User: The target is a bacterial phosphohydrolase: MRSGSQSAILKYAEIIALTHHEKWDGSGYPKGLKGEKIPQAGRIVAICDVFDALTSVRPYKKAWSLKDTFSHLEEQKGSHFDPKIVPLFLDITPKLLKIQKQYGDPLPEN

The starting nanobody, numbered sequentially along its chain, is: QVQLVESGGGLVQPGRSLRLSCAASGYTGTFALMAWYRQAPGKQRELVASITSYGRTKYADSVKGRFTISRDNGKNTVYLQMNSLKPEDTAVYYCNVGYYDYWGQGTQVTVSS

In silico complex, binder last:
């Protein structure tokens, strides 16, 4: 068994893998967890996964515009997604994208 | 285990209609986004239409006014009504759910004059 910070990283990855398909209203899978019974990491990654899926270019689809993507996330607030996290995601994401454009890559941290 | 079964394809003359359906099984929730894609020989798969669980739709420009997407949330089933079919609509039609995660095997639509 691993210990320390590596064990915590693996536990978060496991939590995310097990819960990121749960839906806030309890209609997700595999356990049908509802609301705050879904670990916060799972609730956050659920939004991020959908945002990434919609905004990514693939051979068969164009990326959704930011406007259309945000409209969809707002539409699913309270059903698919945590209604408290969606507004925070919508507020911070354009700011992070502007920073990324200015510097090319995510900021290095000390 | 999510499984998708498309049906309703076939050979038809130009100007005729077909209705495709795709039933999803092995999922107890409601898919937030369901879509139809198509792929003609030698071409890339392309979006035909999509519909959210709240009924908001999108269509490819080439099918607007002729095709109508709809869904039954209680049955996890998505439909594509295809009117005024043209030879360029000839393709294998695939349903997609789970934000691109799950695809059906496809149903052939052939429009020949």
């Amino acid at each position: 068994m691993r210990s320390g910070s590596q064990s915590a990283i693996l536990k978060y990855a496991e939590i995310i893998a097990l819960t990121h398909h749960e839906k806030w209203d309890g209609s997700g899978y595999p356990k049908g967890l509802k609301g705050e019974k879904i670990p916060q990491a799972g609730r956050i990654v659920a939004i991020c996964d959908v945002f990434d899926a919609l905004t990514s270019v693939r051979p068969y689809k164009k990326a959704w515009s930011l406007k259309d993507t945000f409209s969809h996330l707002e539409e699913q607030k309270g059903s698919h997604f945590d209604p408290k996290i969606v507004p925070l995601f919508l507020d911070i994401t354009p700011k992070l994208l502007k920073i990324q454009k200015q510097y090319g890559d995510p900021l290095p941290e000390n | 285990q999510v499984q998708l079964v498309e049906s309703g394809g076939g050979l038809v003359q130009p100007g005729r209609s077909l209705r495709l359906s795709c039933a999803a099984s092995g999922y107890t929730g409601t898919f937030a986004l369901m879509a139809w894609y198509r792929q003609a020989p030698g071409k890339q798969r392309e979006l035909v239409a999509s519909i959210t669980s709240y009924g908001r739709t999108k269509y490819a420009d080439s099918v607007k006014g002729r095709f109508t997407i709809s869904r039954d949330n209680g049955k996890n089933t998505v439909y594509l009504q295809m009117n005024s079919l043209k030879p360029e609509d000839t393709a294998v039609y695939y349903c997609n759910v789970g934000y691109y995660d799950y695809w059906g095997q496809g149903t052939q639509v052939t429009v020949s004059s």

Advisor: Every structure described here, and every gain, loss or lack of change, is a computational estimate rather than a measurement.

User: What happens with Tyr99 to His plus Tyr100 to Met in the binder's CDR3? Tyr99 lies against target Val50, Leu54 and His72, hydrogen-bonding to the histidine, while Tyr100 touches target Ala53, Arg58, Tyr60 and Lys61.

Advisor: Predicted binding is weaker, and the mutant has no reliable placement on the target. The large tyrosine rings may cover this partly nonpolar surface better, though the two mutations' effects cannot be separated.

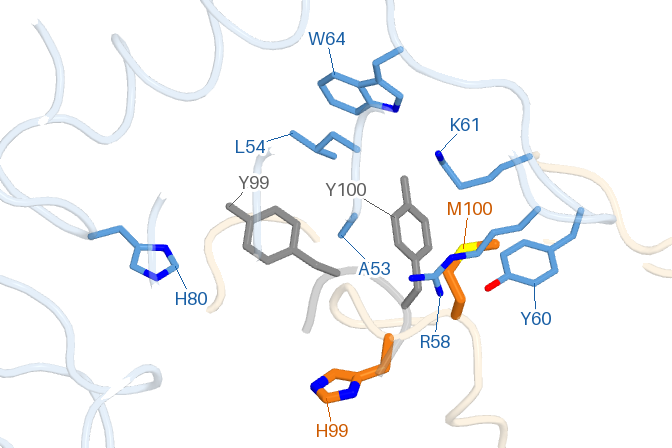
Tyr99 to His and Tyr100 to Met are overlaid on the earlier pose, with old side chains gray, new ones orange and target residues, including Leu54 and Tyr60, blue. Dashes in these pictures mark polar contacts in a single prediction; the text goes by what most predictions agree on, which may be fewer bonds.

User: What about Tyr27 to Gln with Tyr99 to Val? In CDR1, Tyr27 hydrogen-bonds to target Lys23 and rests on target Tyr29; Tyr99 covers the patch around target Leu54.

Advisor: This pair is predicted to diminish binding, so the starting design stays. No dependable pose emerges. Valine may be too short to fill the tyrosine's space, but either mutation could be responsible.

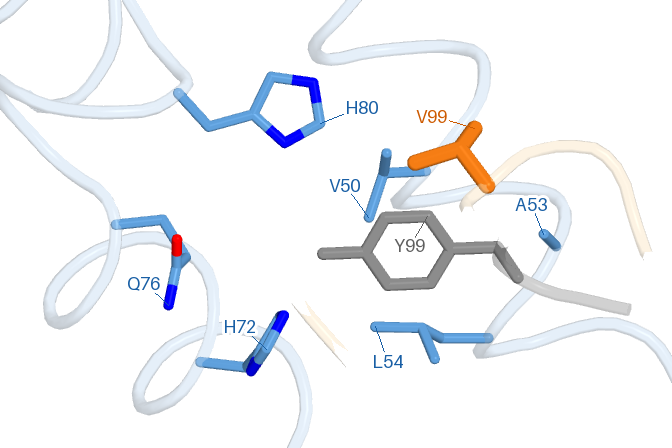
Tyr99 to Val is overlaid on the earlier pose among target Val50, Leu54, His72 and His80.

User: And Tyr54 to His in CDR2, where the tyrosine leans on target Glu75?

Advisor: The modelled interface improves, making this the best design so far. His54 keeps the contact with target Glu75, and binder Thr52 now packs there too, although binder Tyr102 loses its hydrogen bond to target Tyr29. A smaller polar ring may sit more comfortably beside this acidic helix residue.

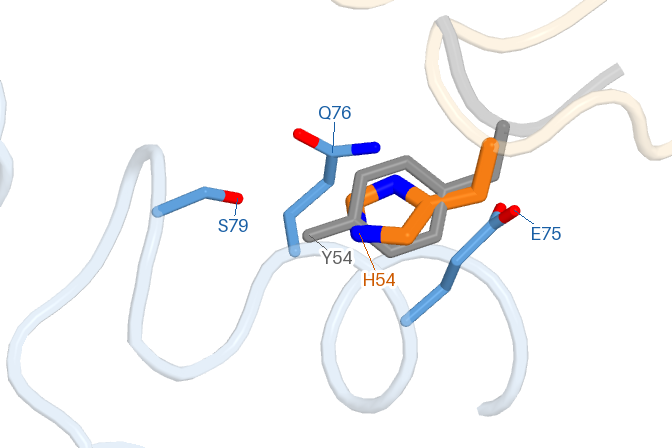
Tyr54 to His is shown beside target Glu75, Gln76 and Ser79.

User: Keeping His54, what do Tyr27 to Glu and Gly29 to Ile do in CDR1? Tyr27 contacts target Lys23 and Tyr29, and Gly29 just grazes target Ser27.

Advisor: Predicted binding is much weaker, with no trustworthy pose from which to read contacts. A branched side chain in place of glycine could strain the loop, but the new charge might also matter.

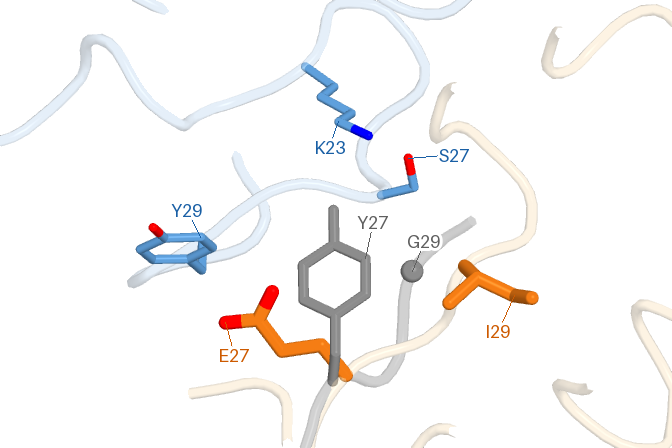
Tyr27 to Glu and Gly29 to Ile are overlaid on the earlier pose near target Lys23, Ser27 and Tyr29.

User: How does Tyr99 to Thr fare alone? The tyrosine touches target Val50, Leu54, His72 and His80, with a hydrogen bond to His72.

Advisor: The modelled interface deteriorates sharply, and the binder's position becomes uncertain. Threonine has a hydroxyl but lacks the ring's reach and surface, which suggests that Tyr99 is an anchor.

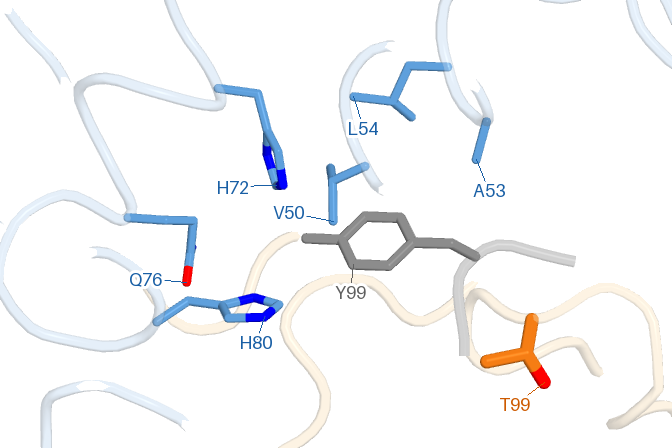
Tyr99 to Thr is overlaid on the earlier pose among target Val50, Leu54, His72 and His80.

User: CDR1's Leu33 sits against target Trp64. What about Leu33 to Gln?

Advisor: It is predicted to diminish binding greatly. The mutant finds no convincing pose; a polar amide is probably a poor substitute for leucine against the tryptophan ring.

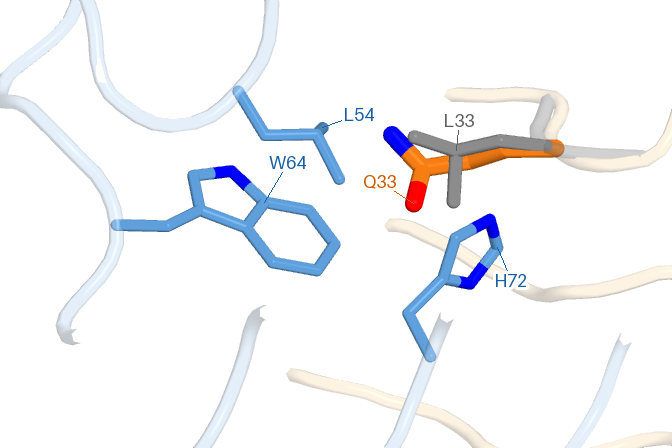
Leu33 to Gln is overlaid on the earlier pose near target Leu54, Trp64 and His72.

User: Its neighbor Ala32 sits against target Gln76. What about Ala32 to Ser?

Advisor: Predicted binding is much stronger, and Ser32 joins His54 in the best design so far. The serine hydrogen-bonds to target Lys23, Gln76 and His80 and nestles against that histidine. Binder Tyr102 also regains its bond to target Tyr29. The added hydroxyl appears to satisfy a polar cluster while taking little extra room.

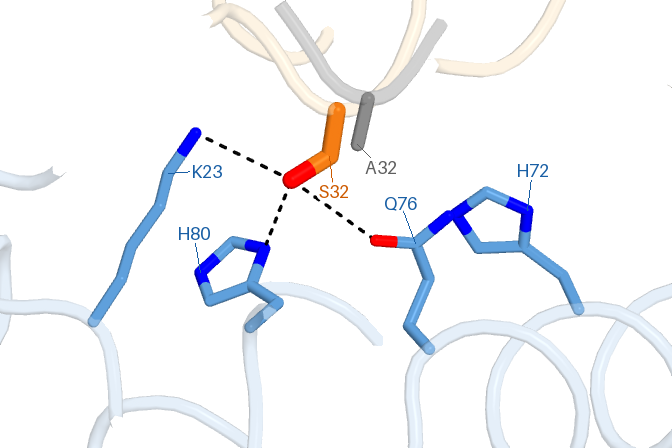
Ala32 to Ser is shown among target Lys23, His72, Gln76 and His80.

User: What does Thr28 to Ser do, at a CDR1 position without lasting target contact?

Advisor: Predicted binding is essentially unchanged. Serine makes no persistent contact either, so the lost methyl group seems unimportant. Thr28 stays.

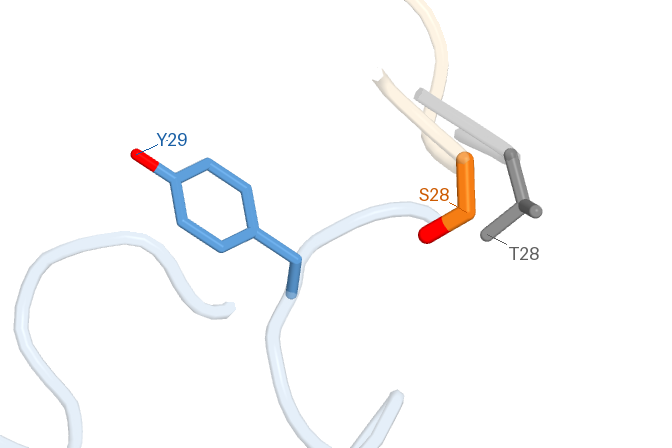
Thr28 to Ser is shown with target Tyr29.

User: And Gly29 to Gln, where the glycine only brushes target Ser27?

Advisor: The modelled interface deteriorates, even though Gln29 reaches target Tyr29. That contact does not explain the loss; glycine may allow a loop shape that larger residues disfavor.

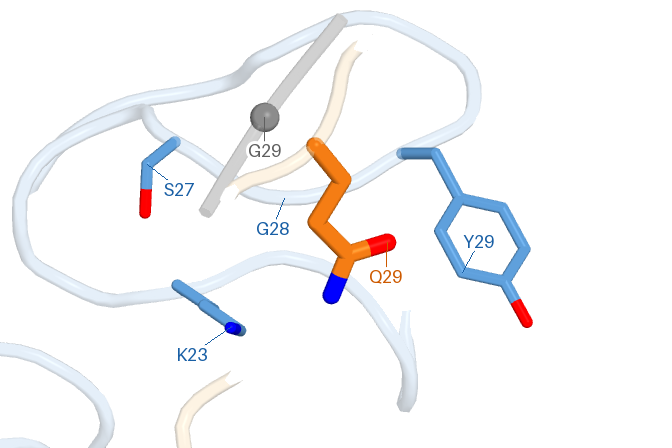
Gly29 to Gln is shown near target Ser27, Gly28 and Tyr29.

User: What about Tyr27 to Arg with Tyr99 to Phe? Tyr27 rests on target Tyr29, and Tyr99 still meets target Val50, Leu54, His72 and His80.

Advisor: Together they are predicted to diminish binding greatly. Arg27 still touches target Tyr29. Phe99 retains most of the packing but loses the hydrogen bond to target His72 and the contact with His80, while other contacts rearrange around target Lys61. The tyrosine hydroxyl may be important, although Arg27 could share the blame.

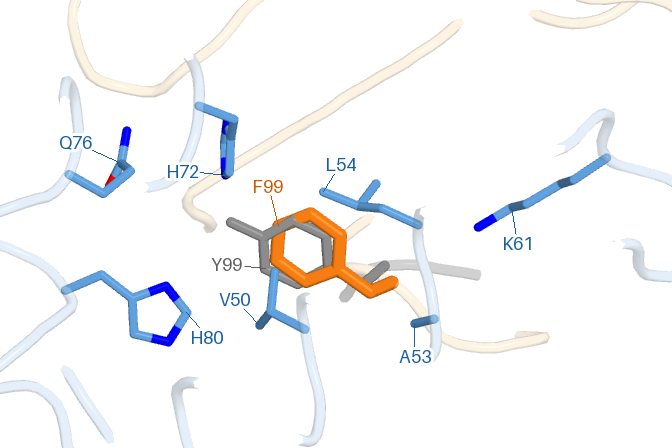
Tyr99 to Phe is shown among target Val50, Leu54, His72 and His80.

User: Binder His54 now touches target Glu75 and hydrogen-bonds to target Gln76. How does His54 to Pro fare?

Advisor: Predicted binding is weaker. Proline only skims those residues, and hydrogen bonds disappear from binder Ser53 to target Gln76 and from binder Tyr102 to target Tyr29. Proline cannot donate a hydrogen bond, and its rigidity may distort CDR2.

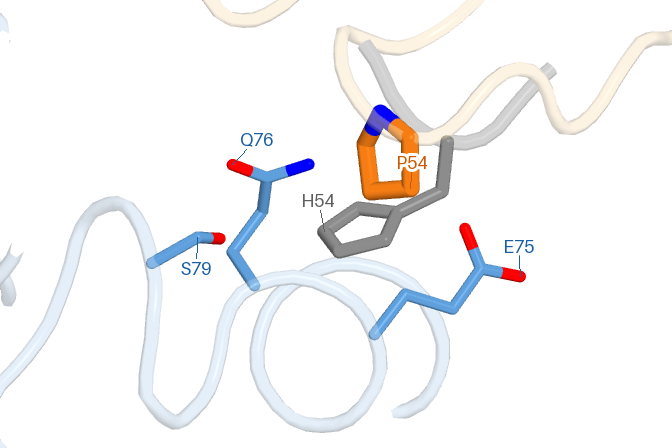
His54 to Pro is shown beside target Glu75, Gln76 and Ser79.

User: What of Ser53 to His with Tyr100 to Trp? CDR2's Ser53 hydrogen-bonds to target Gln76; Tyr100 now bonds to target Trp64 and lies against target Ala53 and Lys61.

Advisor: The modelled interface deteriorates. Trp100 spreads over target Ala53, Leu54, Lys61 and Trp64, and binder Asp101 gains a salt bridge to target Arg58. However, His53 hardly reaches target Gln76, and both replaced residues' hydrogen bonds are gone. Broader packing apparently fails to repay the lost polar contacts.

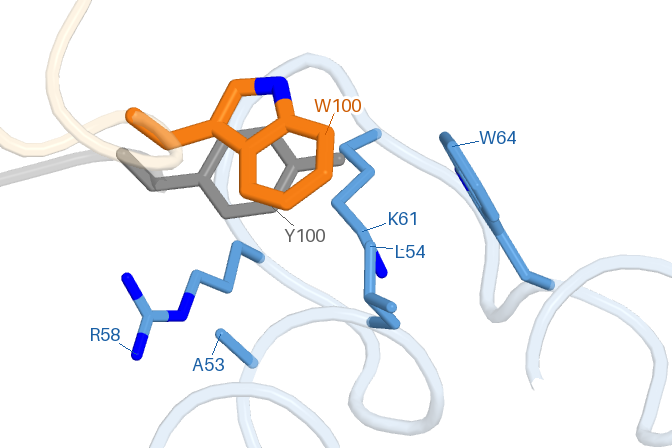
Tyr100 to Trp is shown among target Ala53, Leu54, Lys61 and Trp64.

User: From those same Tyr100 contacts, what does Tyr100 to Gln do alone?

Advisor: It is predicted to diminish binding. Glutamine still meets target Ala53 and Lys61 but lacks the bond to target Trp64. A rigid ring probably positions a polar tip better than this flexible chain does.

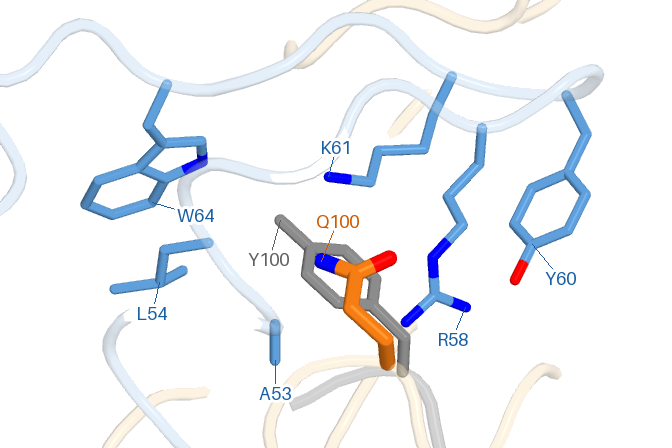
Tyr100 to Gln is shown near target Ala53, Lys61 and Trp64.

User: And His54 to Val with Tyr100 to Ser? His54 contacts target Glu75 and Gln76, and Tyr100 contacts target Ala53, Lys61 and Trp64.

Advisor: Predicted binding is far weaker, and no clear pose forms. Valine has no polar group and serine has little reach, so both loops may lose their hold.

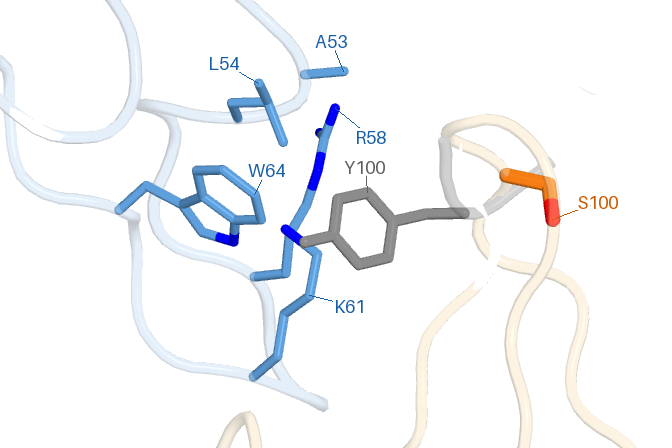
Tyr100 to Ser is overlaid on the earlier pose near target Ala53, Lys61 and Trp64.

User: CDR3's Asp101 makes only glancing contact with target His21. What about Asp101 to Leu?

Advisor: The modelled interface deteriorates severely. The binder adopts a different pose, with Leu101 against target Ser71, Glu74 and Glu75. Aspartate's charge may help favor the original orientation despite its scant direct contact.

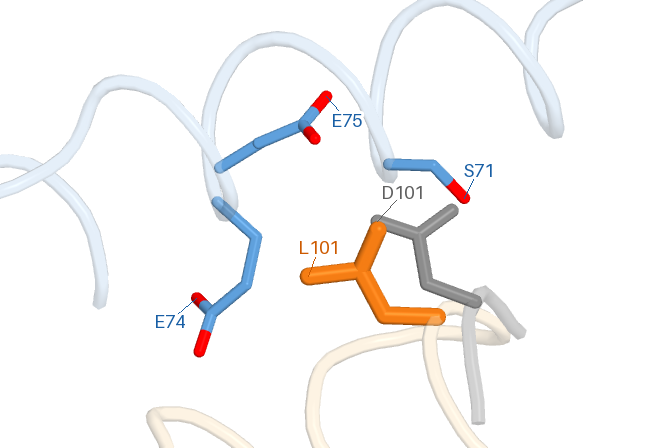
Asp101 to Leu is shown near target Ser71, Glu74 and Glu75, with the old binder overlaid on the new pose.

User: What does Gly29 to Phe do, given glycine's light touch on target Ser27?

Advisor: Predicted binding is weaker. Phe29 settles against target Gly28 and Tyr29, while binder Tyr27 and Tyr102 lose their contacts with that tyrosine. As with glutamine, the loop may accommodate a bulky side chain poorly.

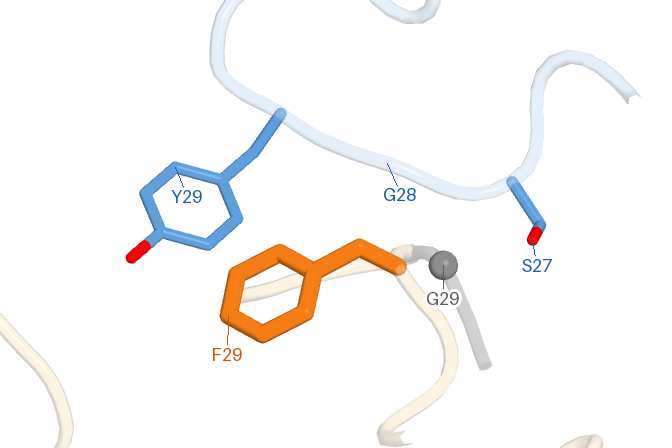
Gly29 to Phe is shown beside target Ser27, Gly28 and Tyr29.

User: In CDR2, Arg56 hydrogen-bonds to target Ser71 and forms a salt bridge with target Glu75. How about Arg56 to Tyr?

Advisor: This mutation is predicted to diminish binding sharply. Tyrosine touches target Glu75 but replaces neither polar interaction, and binder Ser53 loses its bond to target Gln76. A positive charge facing the glutamate seems valuable.

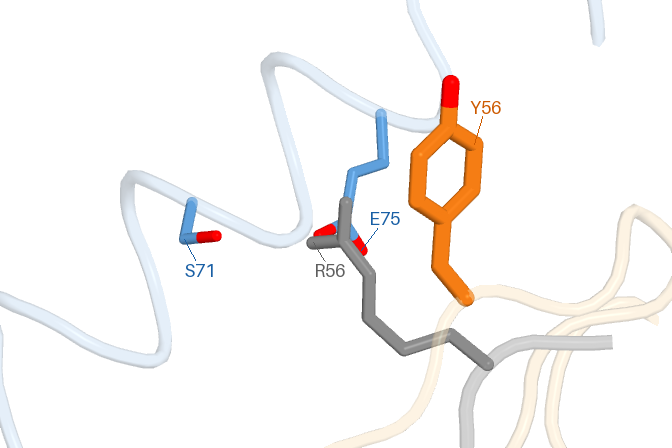
Arg56 to Tyr is shown beside target Ser71 and Glu75.

User: What about Tyr27 to Glu with His54 to Arg? Tyr27 rests on target Tyr29, while His54 touches target Glu75 and bonds to target Gln76.

Advisor: The pair is predicted to boost binding, and both mutations enter the best design so far. Glu27 scarcely meets target Tyr29. Arg54 hydrogen-bonds to the backbone of target Glu75 and Lys77 and lies against target Glu75 and Ser79. Binder Tyr37 and Asn96 also gain contacts with target Lys61. Arginine's reach and hydrogen-bond donors plausibly suit the end of this helix, but neither mutation is tested alone.

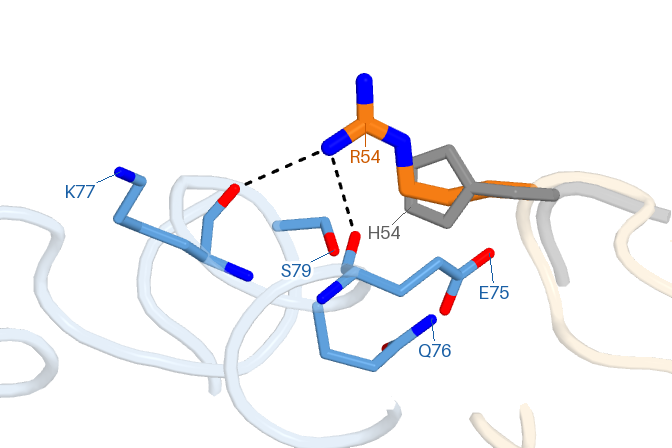
His54 to Arg is shown with target Glu75, Gln76, Lys77 and Ser79.

User: And Arg54 to Ser with Tyr100 to Arg? Arg54 has those contacts, while Tyr100 now touches target Ala53 and hydrogen-bonds to target Asp49 and, through its own backbone, target Lys61.

Advisor: Predicted binding is much weaker. Ser54 makes just a hydrogen bond to target Glu75, Arg100 keeps only the backbone bond, and binder Asp101 loses a salt bridge with target Arg58. Lost reach at one site and lost aromatic packing at the other could both contribute.

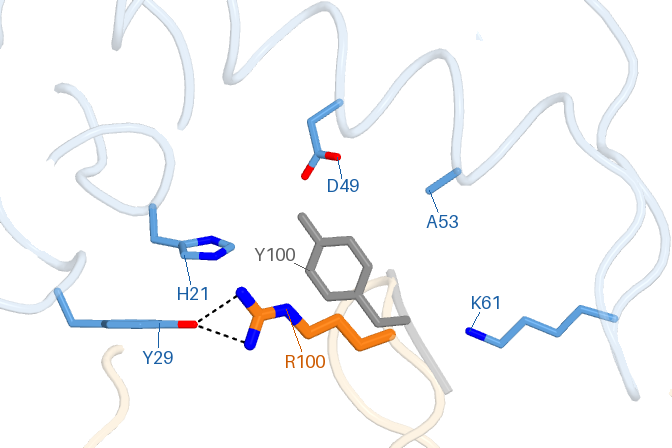
Tyr100 to Arg is shown near target Asp49, Ala53 and Lys61.

User: Which design is best overall?

Advisor: It carries Tyr27 to Glu, Ala32 to Ser and Tyr54 to Arg, with a confidently modelled interface and much stronger predicted binding than the start. Its sequence is: QVQLVESGGGLVQPGRSLRLSCAASGETGTFSLMAWYRQAPGKQRELVASITSRGRTKYADSVKGRFTISRDNGKNTVYLQMNSLKPEDTAVYYCNVGYYDYWGQGTQVTVSS

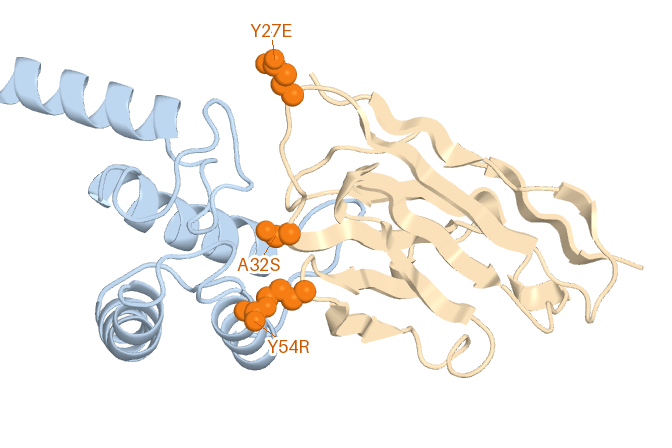
The whole complex shows the target in pale blue and the binder in pale orange, with side chains that differ from the start as orange spheres.

User: What does this target want from a binder?

Advisor: The predictions favor tyrosines at binder positions 99 and 100, each combining ring packing with hydrogen bonding, around target Leu54 and His72 and around target Ala53 and Asp49, respectively. In CDR1, they favor nonpolar Leu33 against target Trp64 and small, polar Ser32 among target Lys23, Gln76 and His80. In CDR2, they favor Ser53 beside target Gln76 and long, positive side chains at 54 and 56 near target Glu75, though the evidence for Ser53 and Arg54 comes from paired mutations.

They disfavor bulk at binder position 29, proline at 54, leucine in place of Asp101 and smaller replacements for either of those tyrosines. Extra packing is generally a poor trade in these models when it costs an established hydrogen bond or salt bridge.